Antibody Fv design against the DRBM domain of Streptococcus thermophilus ribonuclease 3

Target sequence: DYKTALQERLQVNGKVDITYTVIDESGPAHAKEFTMQVAVDGKELSTGFGKSKKLAEQAAAKSALEQLGN

Starting Fv, with the heavy chain (HC) and light chain (LC) each numbered sequentially: VH: QVQLVESGGGVVQPGRSLRLSCAASGFTFSNYKMHWVRQAPGKGLEWVAVMNARGTYTDYVDSVKGRFTISRDNSKNTLYLQMNRLRAEDTAVYYCARGKYEKIEGSGGDEALSLDVWGQGTTVTVSS VL: DIQMTQSPSSLSASVGDRVTITCRASQGIGNYLGWYQQKPGKAPKRLIYAASILASGVPSRFSGSGSGTEFTLTISSVQPEDFVTYYCLQVLNDKPTFGGGTKVEIK

Backbone model:
Amino acid sequence: DYKTALQERLQVNGKVDITYTVIDESGPAHAKEFTMQVAVDGKELSTGFGKSKKLAEQAAAKSALEQLGN
Amino acid sequence: QVQLVESGGGVVQPGRSLRLSCAASGFTFSNYKMHWVRQAPGKGLEWVAVMNARGTYTDYVDSVKGRFTISRDNSKNTLYLQMNRLRAEDTAVYYCARGKYEKIEGSGGDEALSLDVWGQGTTVTVSS
Amino acid sequence: DIQMTQSPSSLSASVGDRVTITCRASQGIGNYLGWYQQKPGKAPKRLIYAASILASGVPSRFSGSGSGTEFTLTISSVQPEDFVTYYCLQVLNDKPTFGGGTKVEIK
Repeated sequence: DYKTALQERLQVNGKVDITYTVIDESGPAHAKEFTMQVAVDGKELSTGFGKSKKLAEQAAAKSALEQLGN
Repeated sequence: QVQLVESGGGVVQPGRSLRLSCAASGFTFSNYKMHWVRQAPGKGLEWVAVMNARGTYTDYVDSVKGRFTISRDNSKNTLYLQMNRLRAEDTAVYYCARGKYEKIEGSGGDEALSLDVWGQGTTVTVSS
Repeated sequence: DIQMTQSPSSLSASVGDRVTITCRASQGIGNYLGWYQQKPGKAPKRLIYAASILASGVPSRFSGSGSGTEFTLTISSVQPEDFVTYYCLQVLNDKPTFGGGTKVEIK
């Protein structure tokens, strides 16, 4: 679970505020696309795309882990 | 700070073309849905076009379909509106606006769209 | 397309009055409605989103209510700077539409 892995990675030095927000959703009802942003303490970390909010959150967390050099 | 600055307006004859630009700064442009909104002299606001963050979805007000094309260059933080076959009724101030989703507390996690940041506009006049 | 009927198109008020502006949607739009203020010669400014949530920095005299097809913007005690024009905007889908606007004038 990429969200859990990201939380553990970011909180190694103490508690931080990790948030996931919808920044875009578009397309017809049967083919909606979602873009989610993950931020830590208000600072944008990464984004992810998916066909559901949950999938987009996992993609955002995965991208954030890749940027952090796992 | 977050800022949008439109340019490219001017006076043109009917049937001609113009391309408007909207330069974005102070935020990660590629993460945001973007809109064009216009206002004819002495009239109300009219939504014109939208492009999603990824650039994969667009829509337009019916009166401009087939004539106007919204586009974006995320590497240049710029939104565009290509306006072809201009008509007198296209005369307006054109604004770009950022679409922002925000959580609705107490609604089970839904988000609501709004146009939270606007440019100051660029004027297009279509006249013989 | 979703049509927004905004009323009244203009109204007159004195400083301190309670002002009410209404928008009606041609179909149900849930709470996907915003209110915007526009001063002459300026870009619009967001006041309210999700029908009732006050945007950051907007004075508490502004409030929004409604859902479905009927929506109201209220100014509880109008101030000199509020004598400007107001618009509702539905955002249910990717083809937003504005109401016709309401100009609030000093009596």

The structures were predicted and every statement about binding was inferred from them, with nothing measured.

1. The first change was HC A53→F, in CDR-H2. The alanine lay against D24, on a strand of the target, and hydrogen-bonded to it through its own backbone. Phenylalanine was predicted to weaken binding, and the starting design remained the parent. The variant could not be placed reliably on the target. With the main chain held so close to D24, there was probably too little room for an aromatic ring.

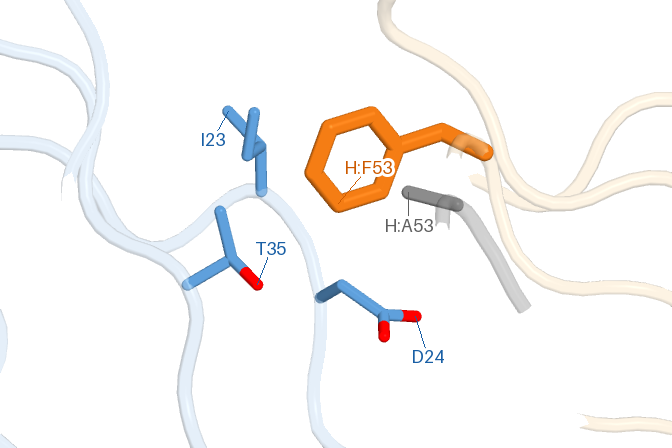
HC A53→F beside target I23, D24 and T35, with the old side chain in gray, the new one in orange and target residues in blue. The close-ups each come from a single predicted structure, whose polar contacts are dashed; the discussion ignores those that don't recur across predictions.

2. HC K33→R in CDR-H1 was combined with HC E111→I in CDR-H3. The lysine lay along target D24, formed a salt bridge with it and hydrogen-bonded to the backbone of E25. The glutamate touched target V22 and paired with K53 on a target helix, though it also sat near the like-charged E25. Predicted affinity fell sharply, and the pair was dropped. No dependable complex emerged. Arginine keeps lysine's charge but alters its hydrogen-bond geometry, while isoleucine cannot form a salt bridge, so either could have been responsible.

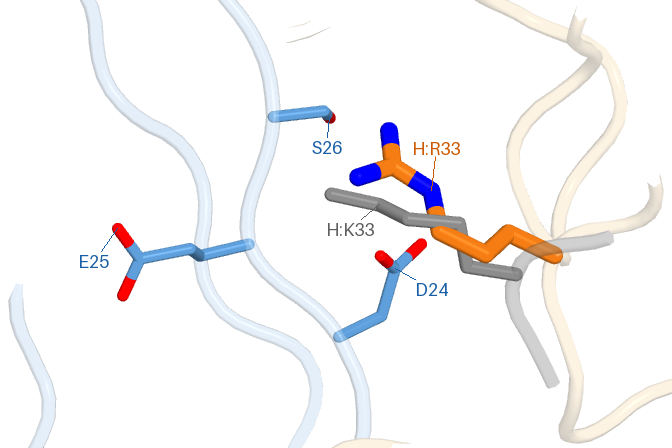
HC K33→R, shown with target D24, E25 and S26.

3. HC R54→P replaced a CDR-H2 arginine that rested against target F49. This design ranked far worse than the parent, and its position on the target was uncertain. The likely cost was the loss of a long, positive side chain able to reach F49 on an otherwise acidic part of the surface. Proline may also have constrained the loop next to the backbone hydrogen bond from HC A53.

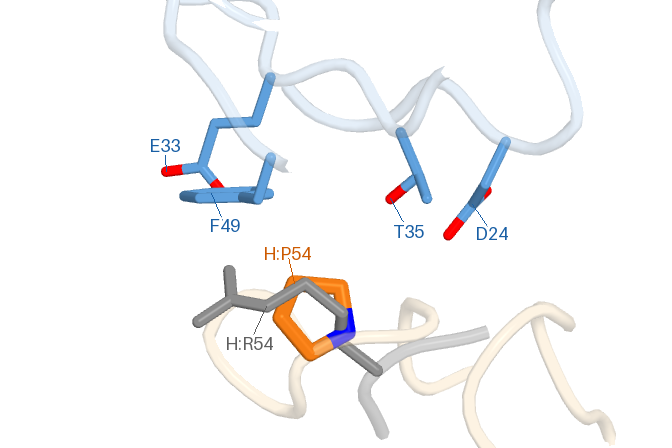
HC R54→P near target D24, E33, T35 and F49.

4. HC Y57→K changed a CDR-H2 tyrosine that covered target S26 and G27, where the strand runs into a loop. Predicted affinity was essentially unchanged, and the parent was kept. The lysine gave up those contacts for a salt bridge with target E33. Meanwhile HC T56 lost its hydrogen bond to E33, and HC Y101 no longer lay against target V22. The gain and the losses appear to have roughly cancelled.

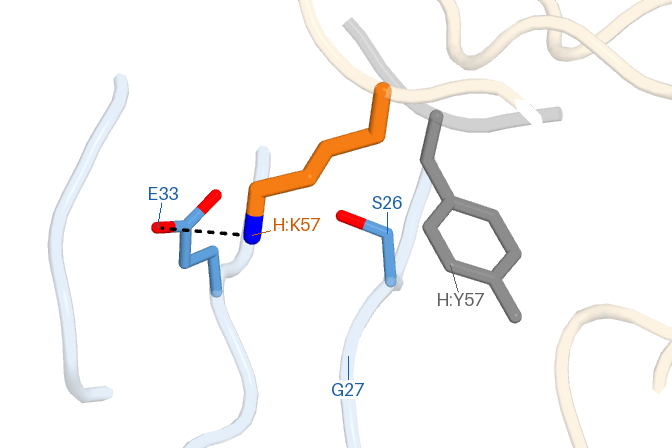
HC Y57→K with target S26, G27 and E33.

5. Next came HC Y101→W, in CDR-H3. The tyrosine stretched along the target strand from V22 through E25 and hydrogen-bonded to the E25 backbone. The tryptophan variant was predicted to bind far worse and was set aside. It had no well-defined binding mode. Although aromatic, indole has a different shape and puts its donor elsewhere, so it probably could not reproduce both the fit and the hydrogen bond.

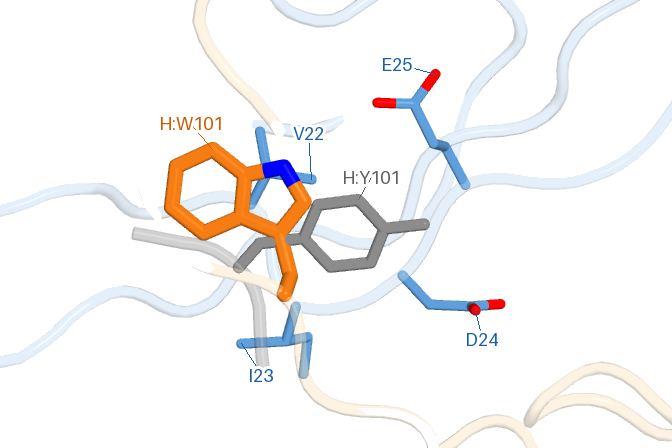
HC Y101→W alongside target V22, I23, D24 and E25.

6. HC Y101→K put a flexible, positive side chain in place of the same ring, with its contacts along target V22 to E25. The change was predicted to weaken binding greatly, so tyrosine stayed. Again the docking was unresolved. Lysine complements the charges of target D24 and E25, but that apparently could not replace a flat ring with a precisely placed polar tip.

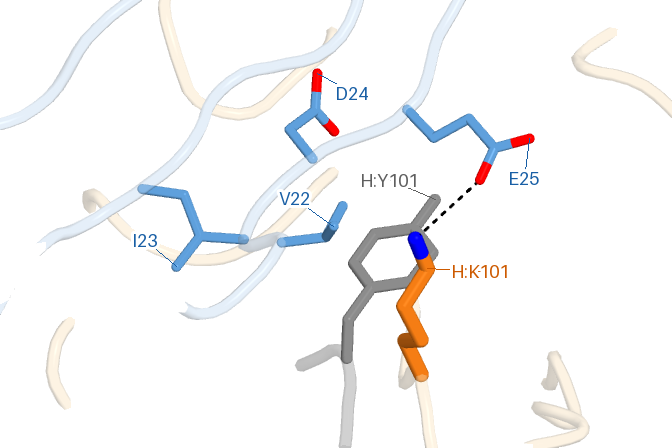
HC Y101→K and the target stretch from V22 to E25.

7. HC R54→F exchanged the arginine lying on target F49 for an aromatic residue. Predicted affinity dropped steeply, leaving the parent in place. One might imagine the two rings stacking, but the prediction gave no trustworthy arrangement of the complex. Together with round 3, this suggested that arginine's reach and charge mattered more than hydrophobic surface here.

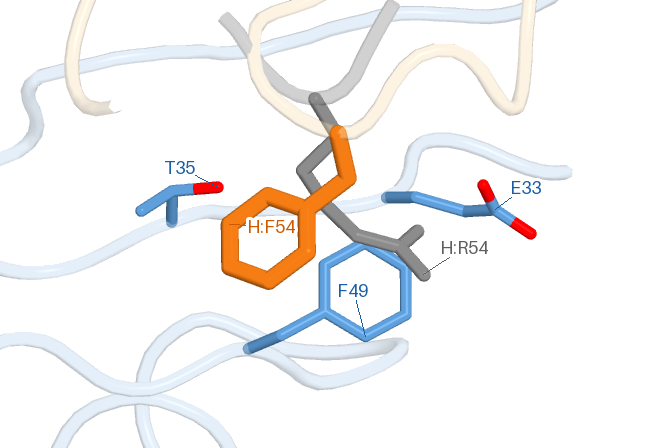
HC R54→F near target E33, T35 and F49.

8. HC G109→S added a small side chain to a CDR-H3 glycine that only grazed target K53. The design ranked level with the parent and was not carried forward. The serine hydrogen-bonded to K53, but through its backbone, which glycine can also do. Its side chain seems to have been tolerated without contributing much.

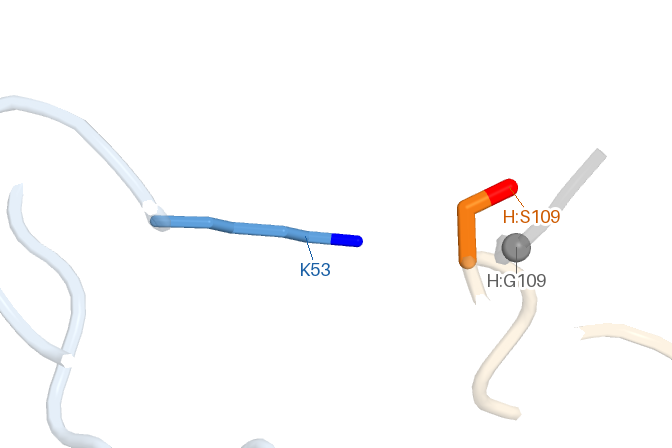
HC G109→S beside target K53.

9. LC Y32→K changed a CDR-L1 tyrosine that had no persistent contact with the target. It was predicted to strengthen binding, and this design became the parent. The lysine made no lasting contact either, so the interface does not explain the gain. An indirect effect on neighbouring loops, or a longer-range electrostatic one, is possible.

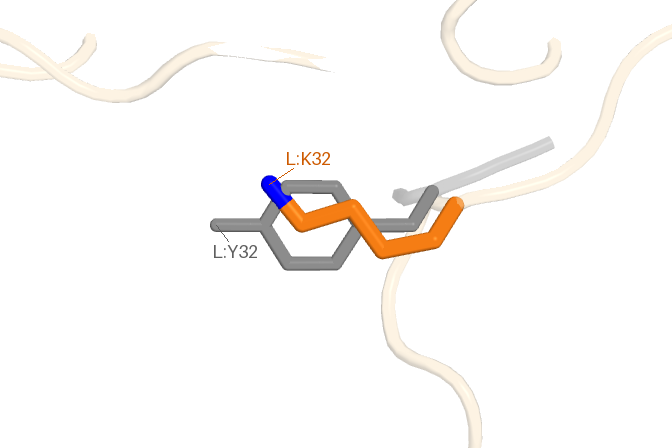
LC Y32→K, with no target residue near enough to show.

10. HC Y32→H in CDR-H1 and HC K103→E in CDR-H3 were made together. Neither original residue touched the target consistently. Predicted affinity rose, and both changes joined LC K32 in the new parent. Neither replacement formed a steady contact, so there is no direct explanation and no way to divide the credit. In this parent, unchanged residues did show additional polar contacts: HC N31 with target E44, HC R54 with target E33, and the HC G109 backbone with target K53.

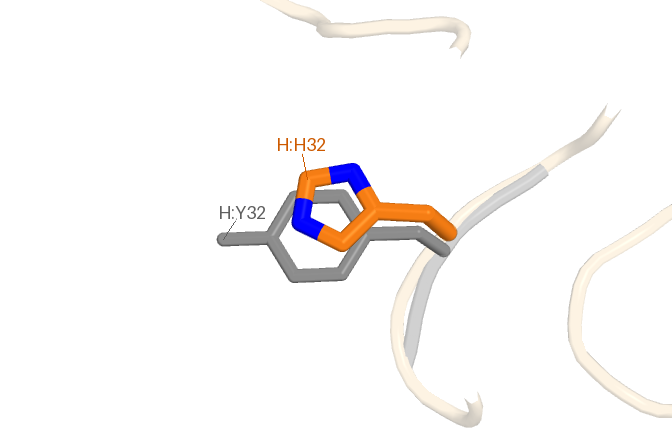
HC Y32→H, with no target residue within drawing range.

11. HC T28→I in CDR-H1 was paired with HC Y101→R. The threonine only brushed target E44, while the tyrosine now lay along target I23 to E25, still bonded to the E25 backbone. The design ranked far worse and was discarded. The isoleucine remained just as peripheral. The arginine touched target V22 and I23 and formed a salt bridge with E25, and HC N52 gained a hydrogen bond to target E33. However, the bond to the E25 backbone disappeared, HC G109 and E111 both let go of target K53, and HC E111 left target V22. A disturbed CDR-H3 is a plausible cause, in keeping with rounds 5 and 6, although the two changes were not separated.

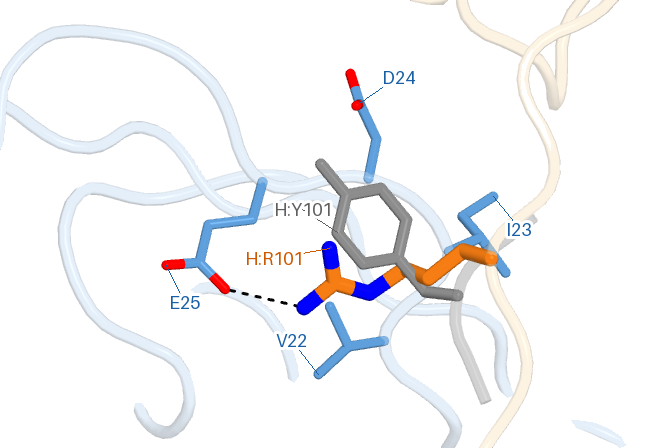
HC Y101→R with target V22, I23, D24 and E25.

12. This round combined HC R54→H with LC D94→Y. The arginine lay on target F49 and formed a salt bridge with E33. The aspartate, in CDR-L3, touched target S26 and hydrogen-bonded to the G27 backbone. Binding was predicted to be much weaker, and neither change was kept. The Fv had no clear placement. Histidine is shorter than arginine and mostly neutral, and tyrosine is much bulkier than aspartate, so either site may have suffered.

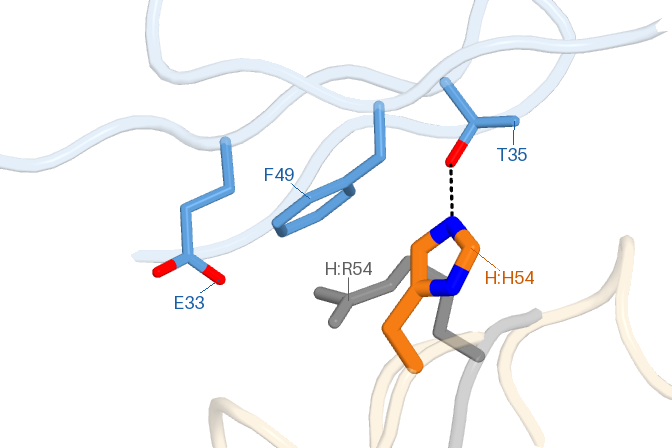
HC R54→H among target E33, T35 and F49.

13. HC E111→R came with LC D94→I. The glutamate lay against target V22 and E25 and paired with K53, while the aspartate met target S26 and the G27 backbone. Predicted affinity fell a long way, and the parent stood. No credible complex was obtained. Reversing the charge at HC 111 might relieve repulsion from E25, but would set a positive group against K53. Isoleucine at LC 94 also has no side-chain hydrogen-bonding group, so the cause stayed ambiguous.

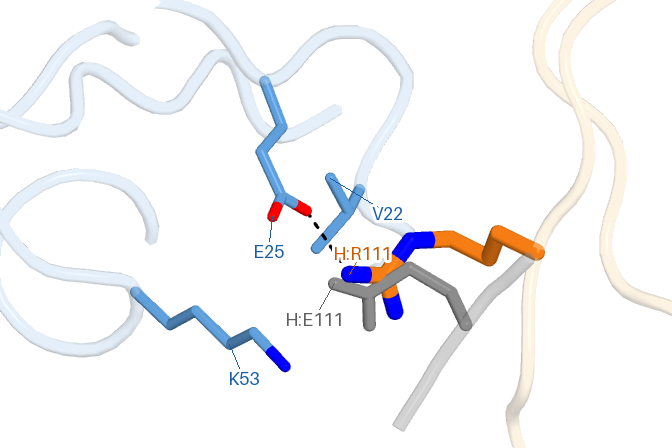
HC E111→R with target V22, E25 and K53.

14. HC Y57→F removed the hydroxyl from the ring covering target S26 and G27. Predicted binding held about steady, and tyrosine was retained. Phenylalanine covered the same residues, though HC N52 lost its close packing against S26. The hydroxyl appeared dispensable, and with round 4 this marked HC 57 as a forgiving position.

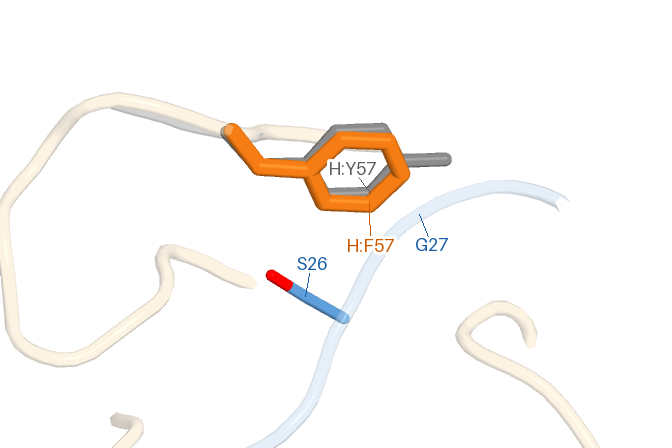
HC Y57→F over target S26 and G27.

15. HC N31→R lengthened a CDR-H1 residue that touched target I23 and hydrogen-bonded to E44. The variant was predicted to bind far worse and was dropped. Yet the arginine kept the I23 contact, extended across target E44 and T47, and formed a salt bridge with E44. These contacts do not account for the loss. Ordering and desolvating a long, charged side chain may have cost more than the ion pair returned.

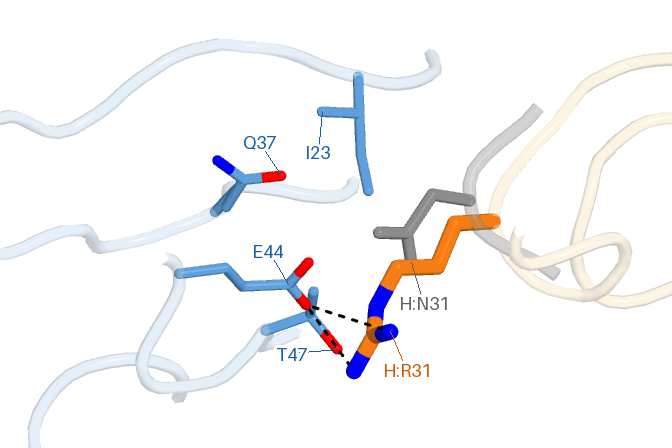
HC N31→R near target I23, Q37, E44 and T47.

16. HC Y101→I was made alongside LC D94→G. The tyrosine lay along target I23 to E25 and the aspartate against S26, and they hydrogen-bonded to the target backbone at E25 and G27, respectively. The pair ranked far below the parent, which was kept. The binding mode was again indeterminate. Neither new residue has a side chain that could supply those bonds, which may explain the result without showing which change mattered more.

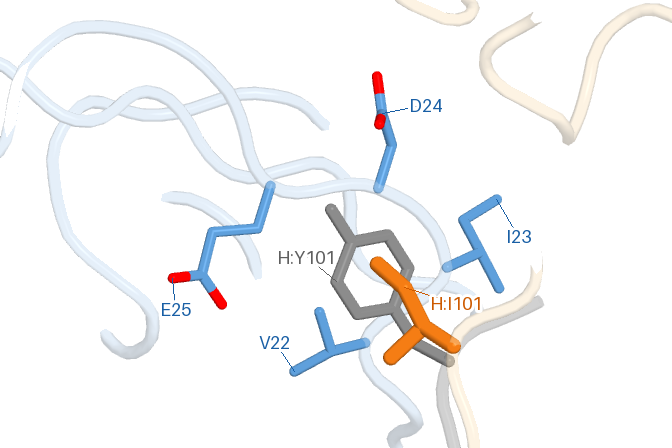
HC Y101→I beside target V22, I23, D24 and E25.

17. HC A53→V modestly enlarged the alanine that lay against target D24 and bonded to it through the backbone. Predicted affinity rose, making this design the parent. Valine kept both interactions and also reached target I23, while neighbouring HC R54 now settled against target E33. Read with round 1, this suggests a small space that accommodates two more methyl groups but not a phenyl ring.

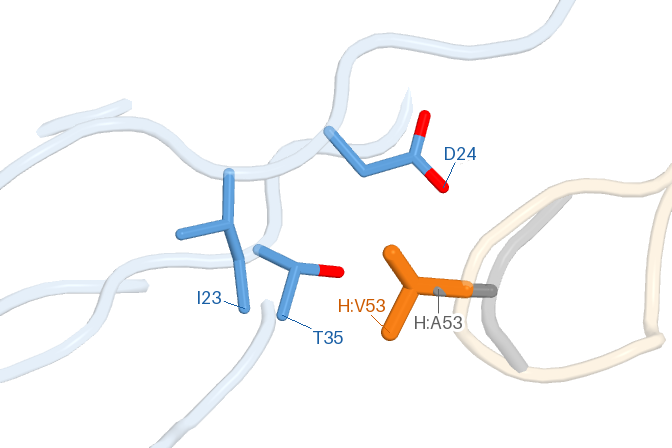
HC A53→V with target I23, D24 and T35.

18. HC V53→A was combined with HC Y101→F. The valine touched target I23 and D24, and the tyrosine spanned target V22 to E25 with its hydrogen bond to the E25 backbone. The combination was predicted to weaken binding severely, so both parental residues stayed. Alanine kept its hold on D24 but lost I23. Phenylalanine still lay along I23 to E25 but lost V22 and the hydrogen bond. Undoing round 17 presumably explains part of the drop, but the drop exceeded that gain, suggesting that the tyrosine hydroxyl also mattered.

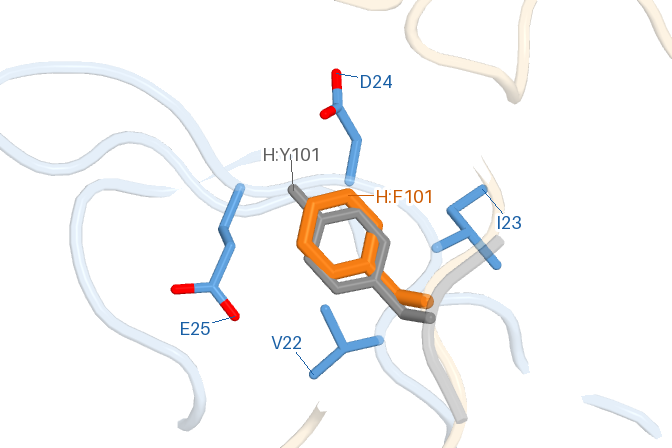
HC Y101→F against target V22, I23, D24 and E25.

The best design came from round 17 and carried HC Y32→H, A53→V and K103→E together with LC Y32→K. It ranked far better than the start and had a confidently predicted interface.

Its sequence: VH: QVQLVESGGGVVQPGRSLRLSCAASGFTFSNHKMHWVRQAPGKGLEWVAVMNVRGTYTDYVDSVKGRFTISRDNSKNTLYLQMNRLRAEDTAVYYCARGKYEEIEGSGGDEALSLDVWGQGTTVTVSS VL: DIQMTQSPSSLSASVGDRVTITCRASQGIGNKLGWYQQKPGKAPKRLIYAASILASGVPSRFSGSGSGTEFTLTISSVQPEDFVTYYCLQVLNDKPTFGGGTKVEIK

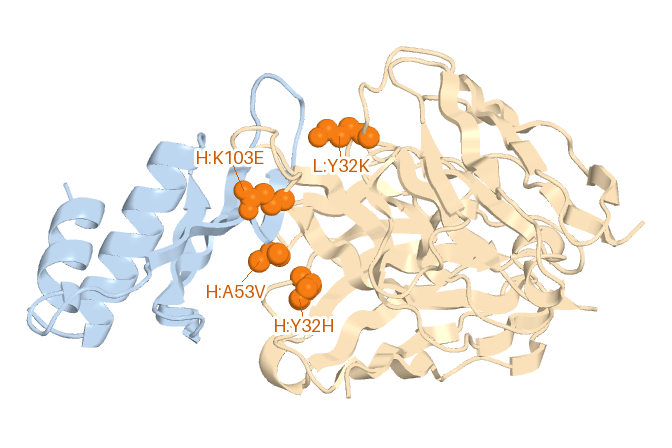
The final complex, with the target in pale blue, the binder in pale orange and the side chains that differ from the start as orange spheres.

On this target, the predictions favor a binder that follows the strand from V22 to S26 and hydrogen-bonds to the backbone at E25 and G27. They favor tyrosine at HC 101, apparently for both its ring and its hydroxyl, and a small branched hydrophobe at HC 53 against target I23 and D24. HC 54 does best as arginine, spanning target E33 and F49, and HC 31 as the compact, polar asparagine beside target I23 and E44. HC K33 pairing with target D24, HC E111 pairing with target K53 and LC D94 meeting target G27 also look worth keeping, though they were only changed in combinations. HC 57 and 109 allow some latitude, and loop positions without direct contact can improve predicted binding. The predictions argue against aromatic bulk at HC 53, against replacing HC Y101 or R54, and against adding positive charge merely because an acidic residue is near: the new salt bridges from HC 31, 57 and 101 never came with a predicted gain.